Binding a strand and a charged helix with a nanobody

An exposed strand offers backbone hydrogen bonds, while a helix carrying both acidic and basic side chains presents an uneven electrostatic surface. A nanobody must fit both at once at this site on the target, a bacteriocin-protection protein of the YdeI/OmpD-associated family from Actinomycetes. All structures and outcomes here are computed predictions, not measurements.

Target sequence: MSSQRIPGGVVHKLPEDLRESLVGNATALAAWRDITPLARNEFICWVEDAKQESTRRRRIRRTQEELEEGKRRPCCWPGCKHRERTGR

Starting nanobody: EVQLVESGGGVVQPGGSLRLSCAASGFSVSKNYLYWYRQAAGIERELIASISYTGITDYVKSVKGRFTISRDNSENTMYLQMNSLRAEDTGLYYCATVTYEDDVHYYIFHWGQGTLVTVSS

Predicted starting complex, target first:
């Protein structure tokens, strides 16, 4: 049941490039399912905040690596600026 | 309804080749990411190959250079060409796609039934 689903964040849809990095790493994907919706939202926001493609690719790689290492939130990210107004 | 049907599995000797097919219905192979997974006895399914809707392919190291994923949009079918087969390639091969469920904000994988590939001397 849960192995069929790949959840997004609270307000952010999981982008296809990050999704593909997670799909390609079973340990990272399992961790992604296990962390909180807010934590997933923070990782997505961090990746999408990148202004350059090279930075975005690095943040995607770092997301996968940090999840494999047991991290549950992005390191040194000050927090998502985009939250749903309704608090979903 | 999304459906995927694999075919083309069989028994082959090491060094041999097989071509697997994945007939799709309920969605277009030209507009979706497509995947091949395999499952050996006692092991969880592993992703081995993917193709994006723009044609970008990716492979795990154990099959890179030996396996080729492709699709035929006119037949709504995906393929896996497997060359230089090895005993460790034995397993059930599944095709898959993923759809986004807007109402619940997550992706769902859709799987075929699998086709058995046995590589034995």
């Amino acid at each position: 049941m849960s192995s069929q689903r790949i959840p997004g964040g609270v307000v952010h849809k999981l982008p296809e490039d990050l999704r593909e990095s997670l799909v390609g790493n079973a340990t990272a994907l399992a961790a992604w399912r296990d962390i909180t919706p807010l934590a997933r939202n923070e990782f997505i926001c961090w990746v999408e905040d990148a202004k350059q493609e090279s930075t975005r690719r690095r943040r995607i790689r770092r997301t996968q690596e940090e999840l494999e290492e047991g991290k549950r939130r992005p390191c040194c990210w000050p927090g998502c600026k985009h939250r749903e107004r309704t608090g979903r | 309804e999304v459906q995927l049907v694999e075919s083309g599995g069989g028994v082959v000797q090491p060094g041999g080749s097989l071509r697997l097919s994945c007939a799709a219905s309920g969605f277009s192979v030209s507009k979706n990411y497509l995947y091949w997974y395999r499952q050996a006895a006692g092991i969880e399914r592993e992703l081995i190959a993917s193709i994006s809707y723009t044609g970008i392919t990716d492979y795990v190291k154990s099959v890179k250079g030996r396996f080729t994923i492709s699709r035929d949009n006119s037949e709504n079918t995906m393929y896996l060409q497997m060359n230089s087969l090895r005993a460790e390639d034995t397993g059930l091969y599944y095709c898959a796609t993923v759809t986004y469920e807007d109402d619940v904000h997550y992706y769902i994988f859709h799987w075929g039934q699998g086709t058995l590939v046995t590589v034995s001397s």

Numbering is sequential along each chain. At the start, the binder's CDR3 pairs with the backbone of target Q4, I6 and G8, while binder Y33, Y35, L47 and Y53 face the target helix bearing E16, E20 and V23. Each round alters the working design, the best so far, and is compared with it.

In the Y100Q variant, the predicted interaction with the target is weakened. Binder Y100, in CDR3, rests against target K13, and the variant cannot be placed reliably. A ring may support the lysine's long aliphatic chain better than an amide does.

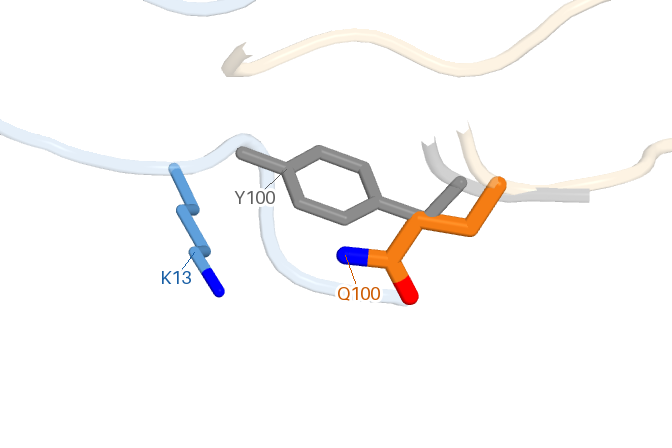
Y100Q beside target K13, with the old side chain gray, the new one orange and target residues blue. In every panel, a dashed line is a polar contact in that particular model; the text goes by what most predictions agree on, which may be fewer bonds.

Introduced into the binder, Y106R gives a predicted affinity that is severely compromised. This CDR3 tyrosine hydrogen-bonds to target R5 and lies against R5 and P7. No dependable complex emerges with arginine, plausibly because it brings a positive charge next to another.

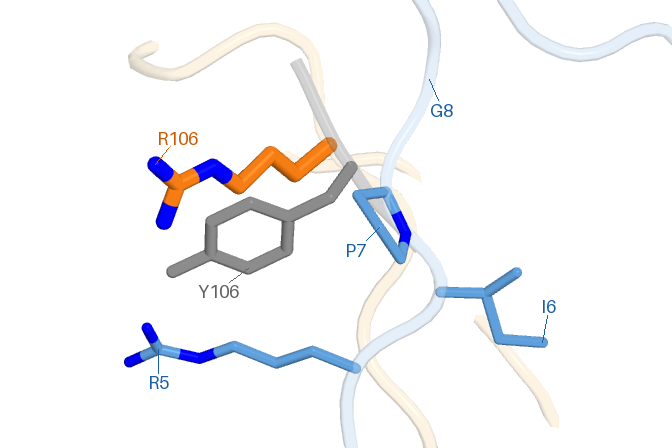
Y106R laid onto the earlier pose, with target R5, I6, P7 and G8.

The outcome of Y33H is a large loss of predicted binding. Binder Y33, in CDR1, leans on target E20. The smaller, more polar histidine may fit this spot poorly, but its placement is too uncertain to tell.

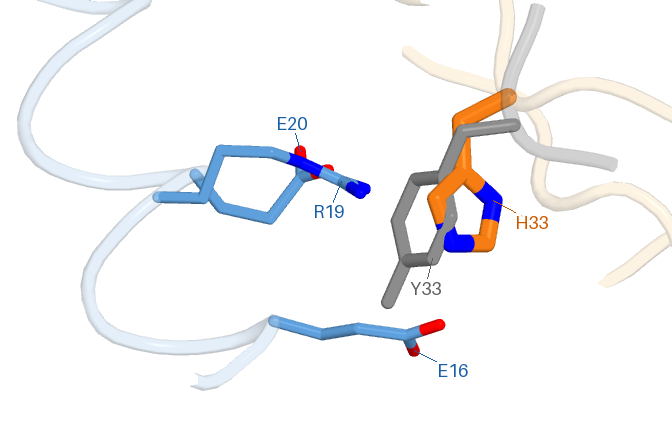
Y33H with target E16, R19 and E20.

In the Y33R variant, the modelled interaction is greatly weakened. Arginine might seem a natural partner for target E20, yet no convincing arrangement replaces the tyrosine's contact. The helix also carries target R19, which may make it less welcoming to a cation than its glutamates suggest.

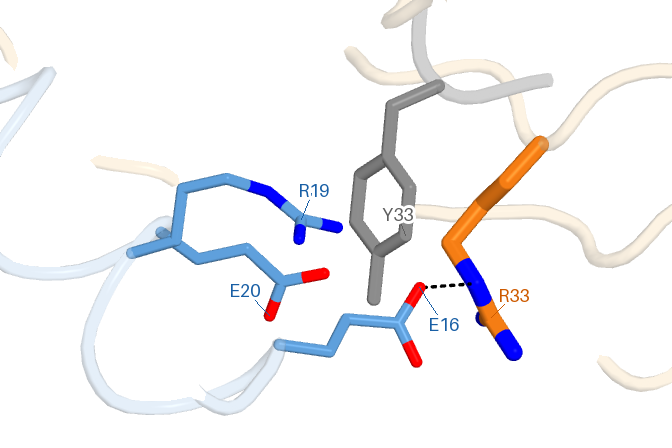
Y33R with target E16, R19 and E20.

With F109V, the expected affinity is badly compromised. Binder F109, in CDR3, pairs its backbone with target Q4 and sets its ring against target I6 and V23. The variant has no well-defined pose. Valine is hydrophobic too, but may be too short to reach this patch.

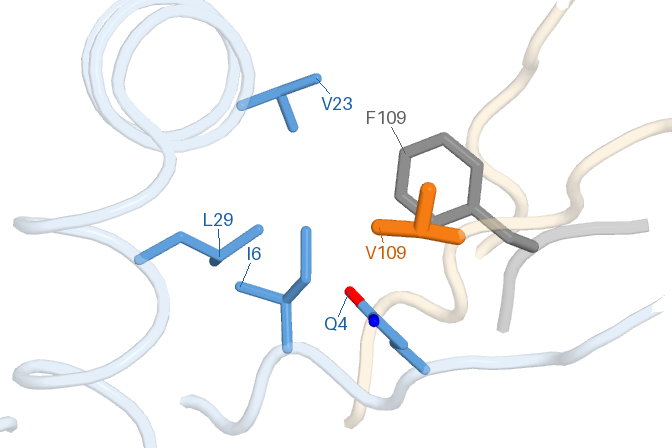
F109V with target Q4, I6, V23 and L29.

The outcome of Y53W+Y107R+I108L is a large loss of computed binding. Beforehand, binder Y53 in CDR2 hydrogen-bonds to target E16. In CDR3, Y107 lies against target L14 and R19, and I108 only grazes target Q4. Arginine near R19 is a reasonable suspect, but the new complex is uncertain and the changes cannot be separated.

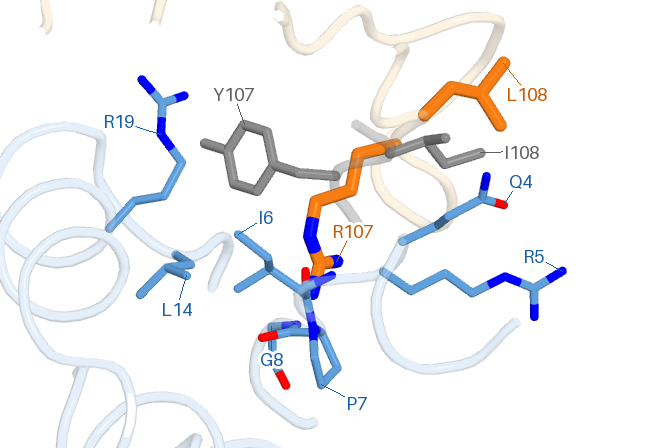
Y107R+I108L laid onto the earlier pose, with target Q4 through G8, L14 and R19.

In the H105T variant, the predicted interaction is much weaker. Binder H105, in CDR3, makes a main-chain hydrogen bond with target G8. Threonine could in principle do the same, so the contacts do not explain why the variant lacks a reliable pose.

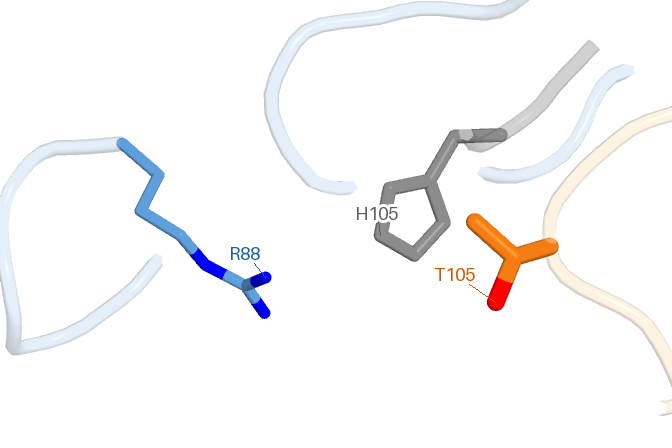
H105T laid onto the earlier pose, with target R88.

Introduced into the binder, Y106D improves the predicted affinity. The tyrosine's hydrogen bond to target R5 becomes a salt bridge, contact with target P7 remains, and aspartate hydrogen-bonds to the backbone of target G8. Further along, binder I108 now meets target R5, while binder W111 pairs with the backbone of target S2 and touches S3. Complementary charge may help seat the whole strand. Y106D enters the working design.

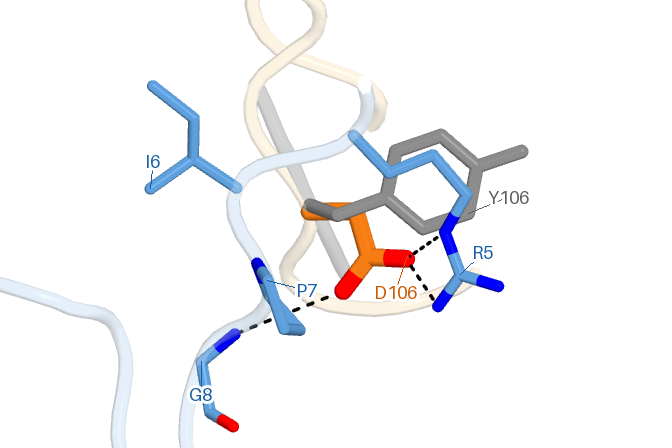
Y106D with target R5, I6, P7 and G8.

The outcome of D58K+I108L+F109L is a gain in predicted binding. Binder position 58, in CDR2, has no lasting target contact before or after. L108 reaches target S3 as well as R5, and L109 keeps the backbone bond to target Q4 and the contact with I6 but gives up V23. Binder E101 also gains a salt bridge to target R5. No single change can take the credit, and all three are carried forward.

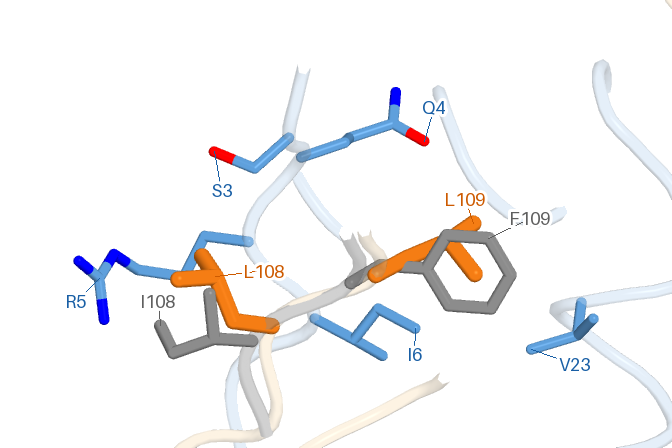
I108L+F109L with target S3, Q4, R5, I6 and V23.

In the Y35M+Y100Q+Y107D variant, the modelled interaction is greatly weakened. In CDR1, M35 loses the tyrosine's hydrogen bond to target E20 and only brushes V23. Binder Q100 leaves target K13, D107 leaves target L14, and the unchanged Y53 lets go of target E16. Salt bridges do form, from D107 to target R19 and from binder K58 to target E20, but apparently cannot make up for the lost aromatic contacts.

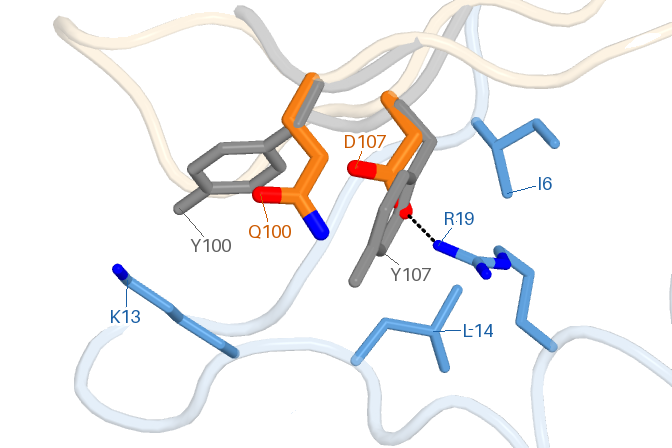
Y100Q+Y107D with target I6, K13, L14 and R19.

Placed in the working design, L109S sharply lowers the expected affinity. Leucine covers target I6 beside its backbone bond to Q4, whereas the serine variant cannot be positioned with confidence. A small hydroxyl side chain probably leaves that nonpolar surface uncovered.

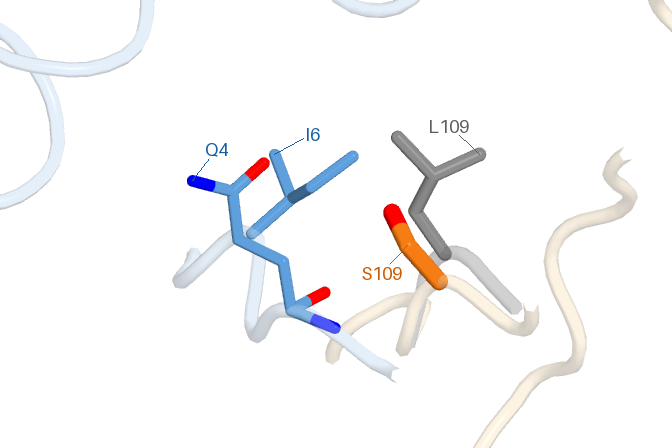
L109S laid onto the earlier pose, with target Q4 and I6.

The outcome of Y33N+Y53S+E101T is no real change in predicted binding. Binder N33 only skims target R19 and E20, S53 loses the hydrogen bond to target E16, and T101 loses the salt bridge to target R5. Binder D106 packs less against R5, while Y107 gains contact with target I6. The replaced side chains seem dispensable in this combination, but the working design stays as it is.

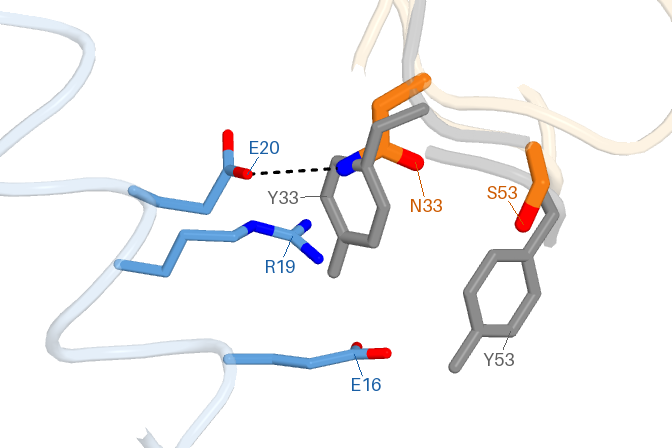
Y33N+Y53S with target E16, R19 and E20.

In the Y33N+V104G+L109Y variant, the computed interaction is far weaker, with no trustworthy pose. Previously binder Y33 meets target E20, V104 in CDR3 grazes target R5, and L109 covers target I6. Since Y33N is tolerated in the preceding combination, suspicion falls on glycine loosening the loop or a hydroxyl entering the nonpolar patch, though neither is isolated.

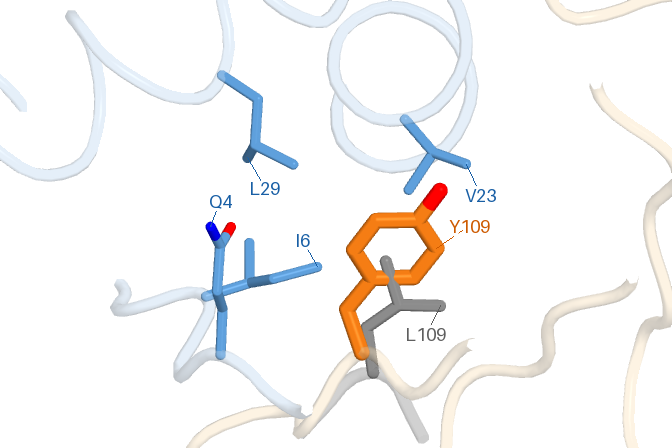
L109Y with target Q4, I6, V23 and L29.

Introduced together, Y35N+V98I+Y107V severely compromise the predicted affinity. In the working design, Y35 spans target E20 and V23, V98 in CDR3 touches target R19, and Y107 lies against target L14 and R19. The new geometry is unresolved, but shrinking both tyrosines probably removes more surface than isoleucine can restore.

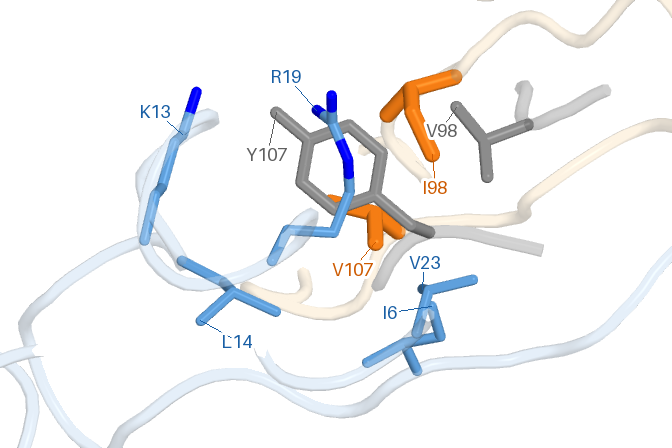
V98I+Y107V with target I6, K13, L14, R19 and V23.

The outcome of S28T+D106T+L108I is a gain in modelled binding. Binder position 28, in CDR1, makes no persistent target contact either way. T106 gives up the salt bridge to target R5 and the contacts with P7 and G8, but still rests on R5 and now hydrogen-bonds to the backbone of target I6. I108 keeps target R5 and releases S3. Threonine and isoleucine are beta-branched and favor extended backbones, which may help strand pairing. All three changes join the working design, their separate effects unknown.

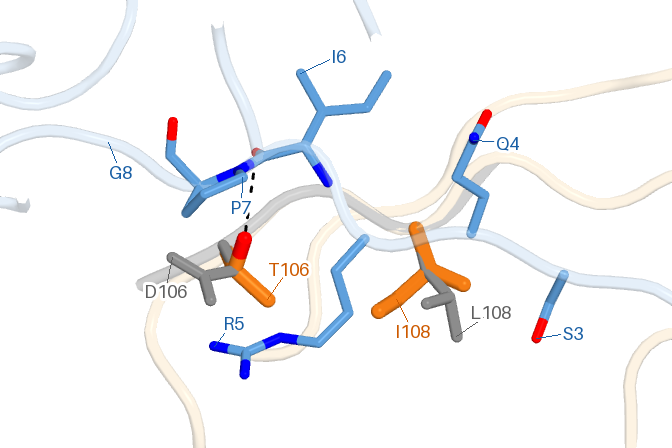
D106T+L108I with target S3 through G8.

In the Y107A variant, the predicted interaction is greatly weakened. Alanine retains the backbone bond to target I6 but loses the ring's packing against target K13, L14 and R19. New contacts from binder Y100 to R19 and binder H105 to K13 do not compensate. This single change points to the side chain itself as important.

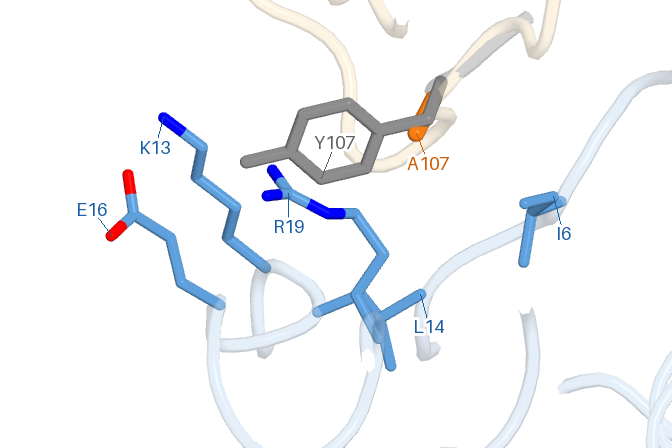
Y107A with target I6, K13, L14, E16 and R19.

Introduced alone, Y35N gives a much poorer expected affinity. Tyrosine hydrogen-bonds to target E20 and lies across E20 and V23, whereas asparagine scarcely reaches either. Binder V98 and L109 pick up contacts with target I6 and Q4, respectively. An amide can donate a hydrogen bond, but here it appears too short to deliver one.

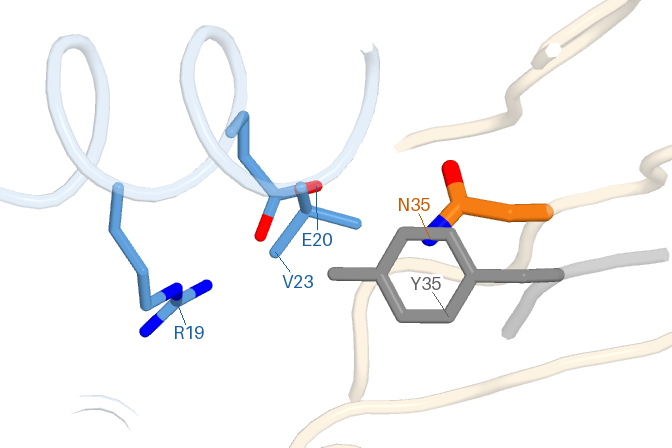
Y35N with target R19, E20 and V23.

The outcome of Y35V+T106R+Y107R is a large loss of predicted binding, and no credible complex is obtained. Valine lacks the hydroxyl that binder Y35 offers target E20, and the arginines replace residues lying against target R5, K13 and R19. Lost packing and charge repulsion may both contribute.

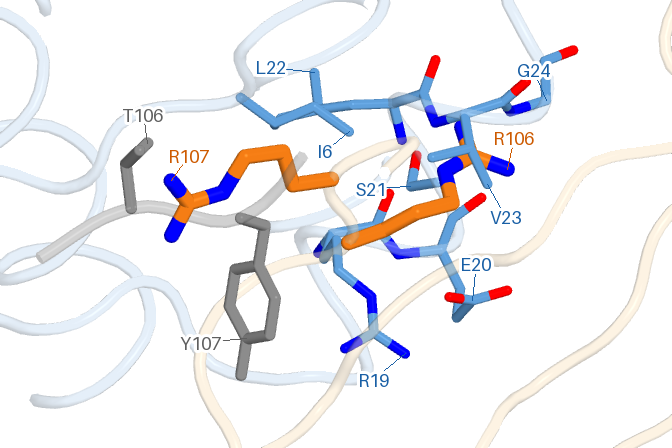
T106R+Y107R laid onto the earlier pose, with target I6 and R19 through G24.

In the L109H variant, the modelled interaction is far weaker. Leucine's contacts with target Q4 and I6 give way to an uncertain pose. Because phenylalanine is accommodated here in earlier designs, histidine's polarity is a likelier cause than its size.

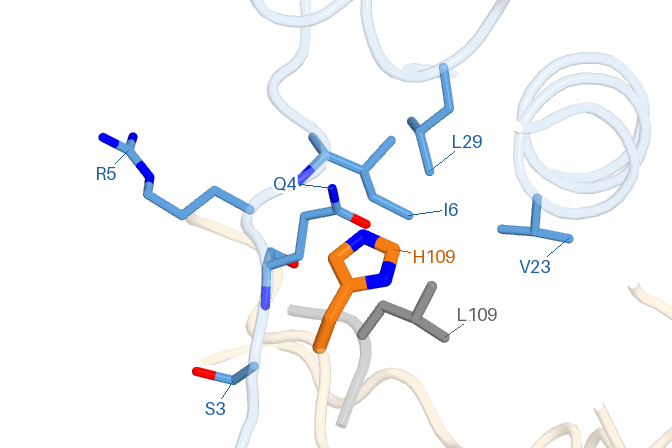
L109H laid onto the earlier pose, with target S3 through I6, V23 and L29.

The best design of the series differs from the start by S28T+D58K+Y106T+F109L. It ranks far above the start in predicted binding, and its interface is modelled with confidence.

Final nanobody: EVQLVESGGGVVQPGGSLRLSCAASGFTVSKNYLYWYRQAAGIERELIASISYTGITKYVKSVKGRFTISRDNSENTMYLQMNSLRAEDTGLYYCATVTYEDDVHTYILHWGQGTLVTVSS

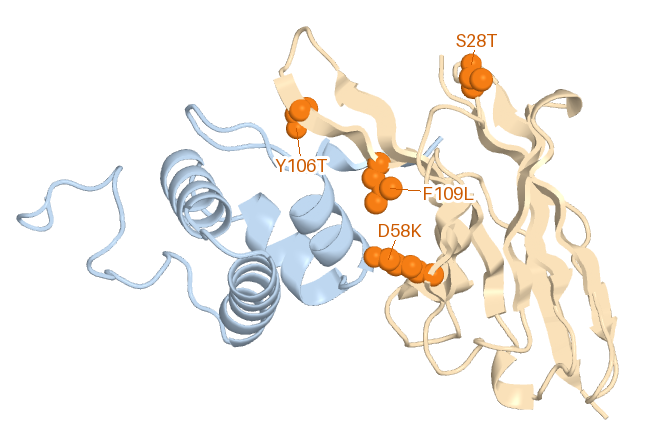
The final complex, with the target pale blue, the binder pale orange and side chains that differ from the start as orange spheres.

The predictions favor a binder that pairs with the target's strand, using the backbones of binder residues 107, 109 and 111 against target I6, Q4 and S2. Binder position 109 suits leucine or phenylalanine, nonpolar and long enough to cover target I6. Position 106 suits aspartate or, alongside I108, threonine, both short and able to hydrogen-bond to the target backbone. Beyond the strand, the predictions favor tyrosine at binder 35, reaching target E20 and V23, and at 107, spanning target K13, L14 and R19. Binder Y100 and H105 are also worth keeping, the latter for unclear reasons, while Y33, Y53 and E101 can be exchanged together for small polar residues.

The predictions disfavor arginine at binder 106, arginine or histidine at 33, short or polar side chains at 109, and smaller replacements for Y35 or Y107. Although the site is rich in charge, they reward backbone pairing and well-fitted packing more consistently than added salt bridges.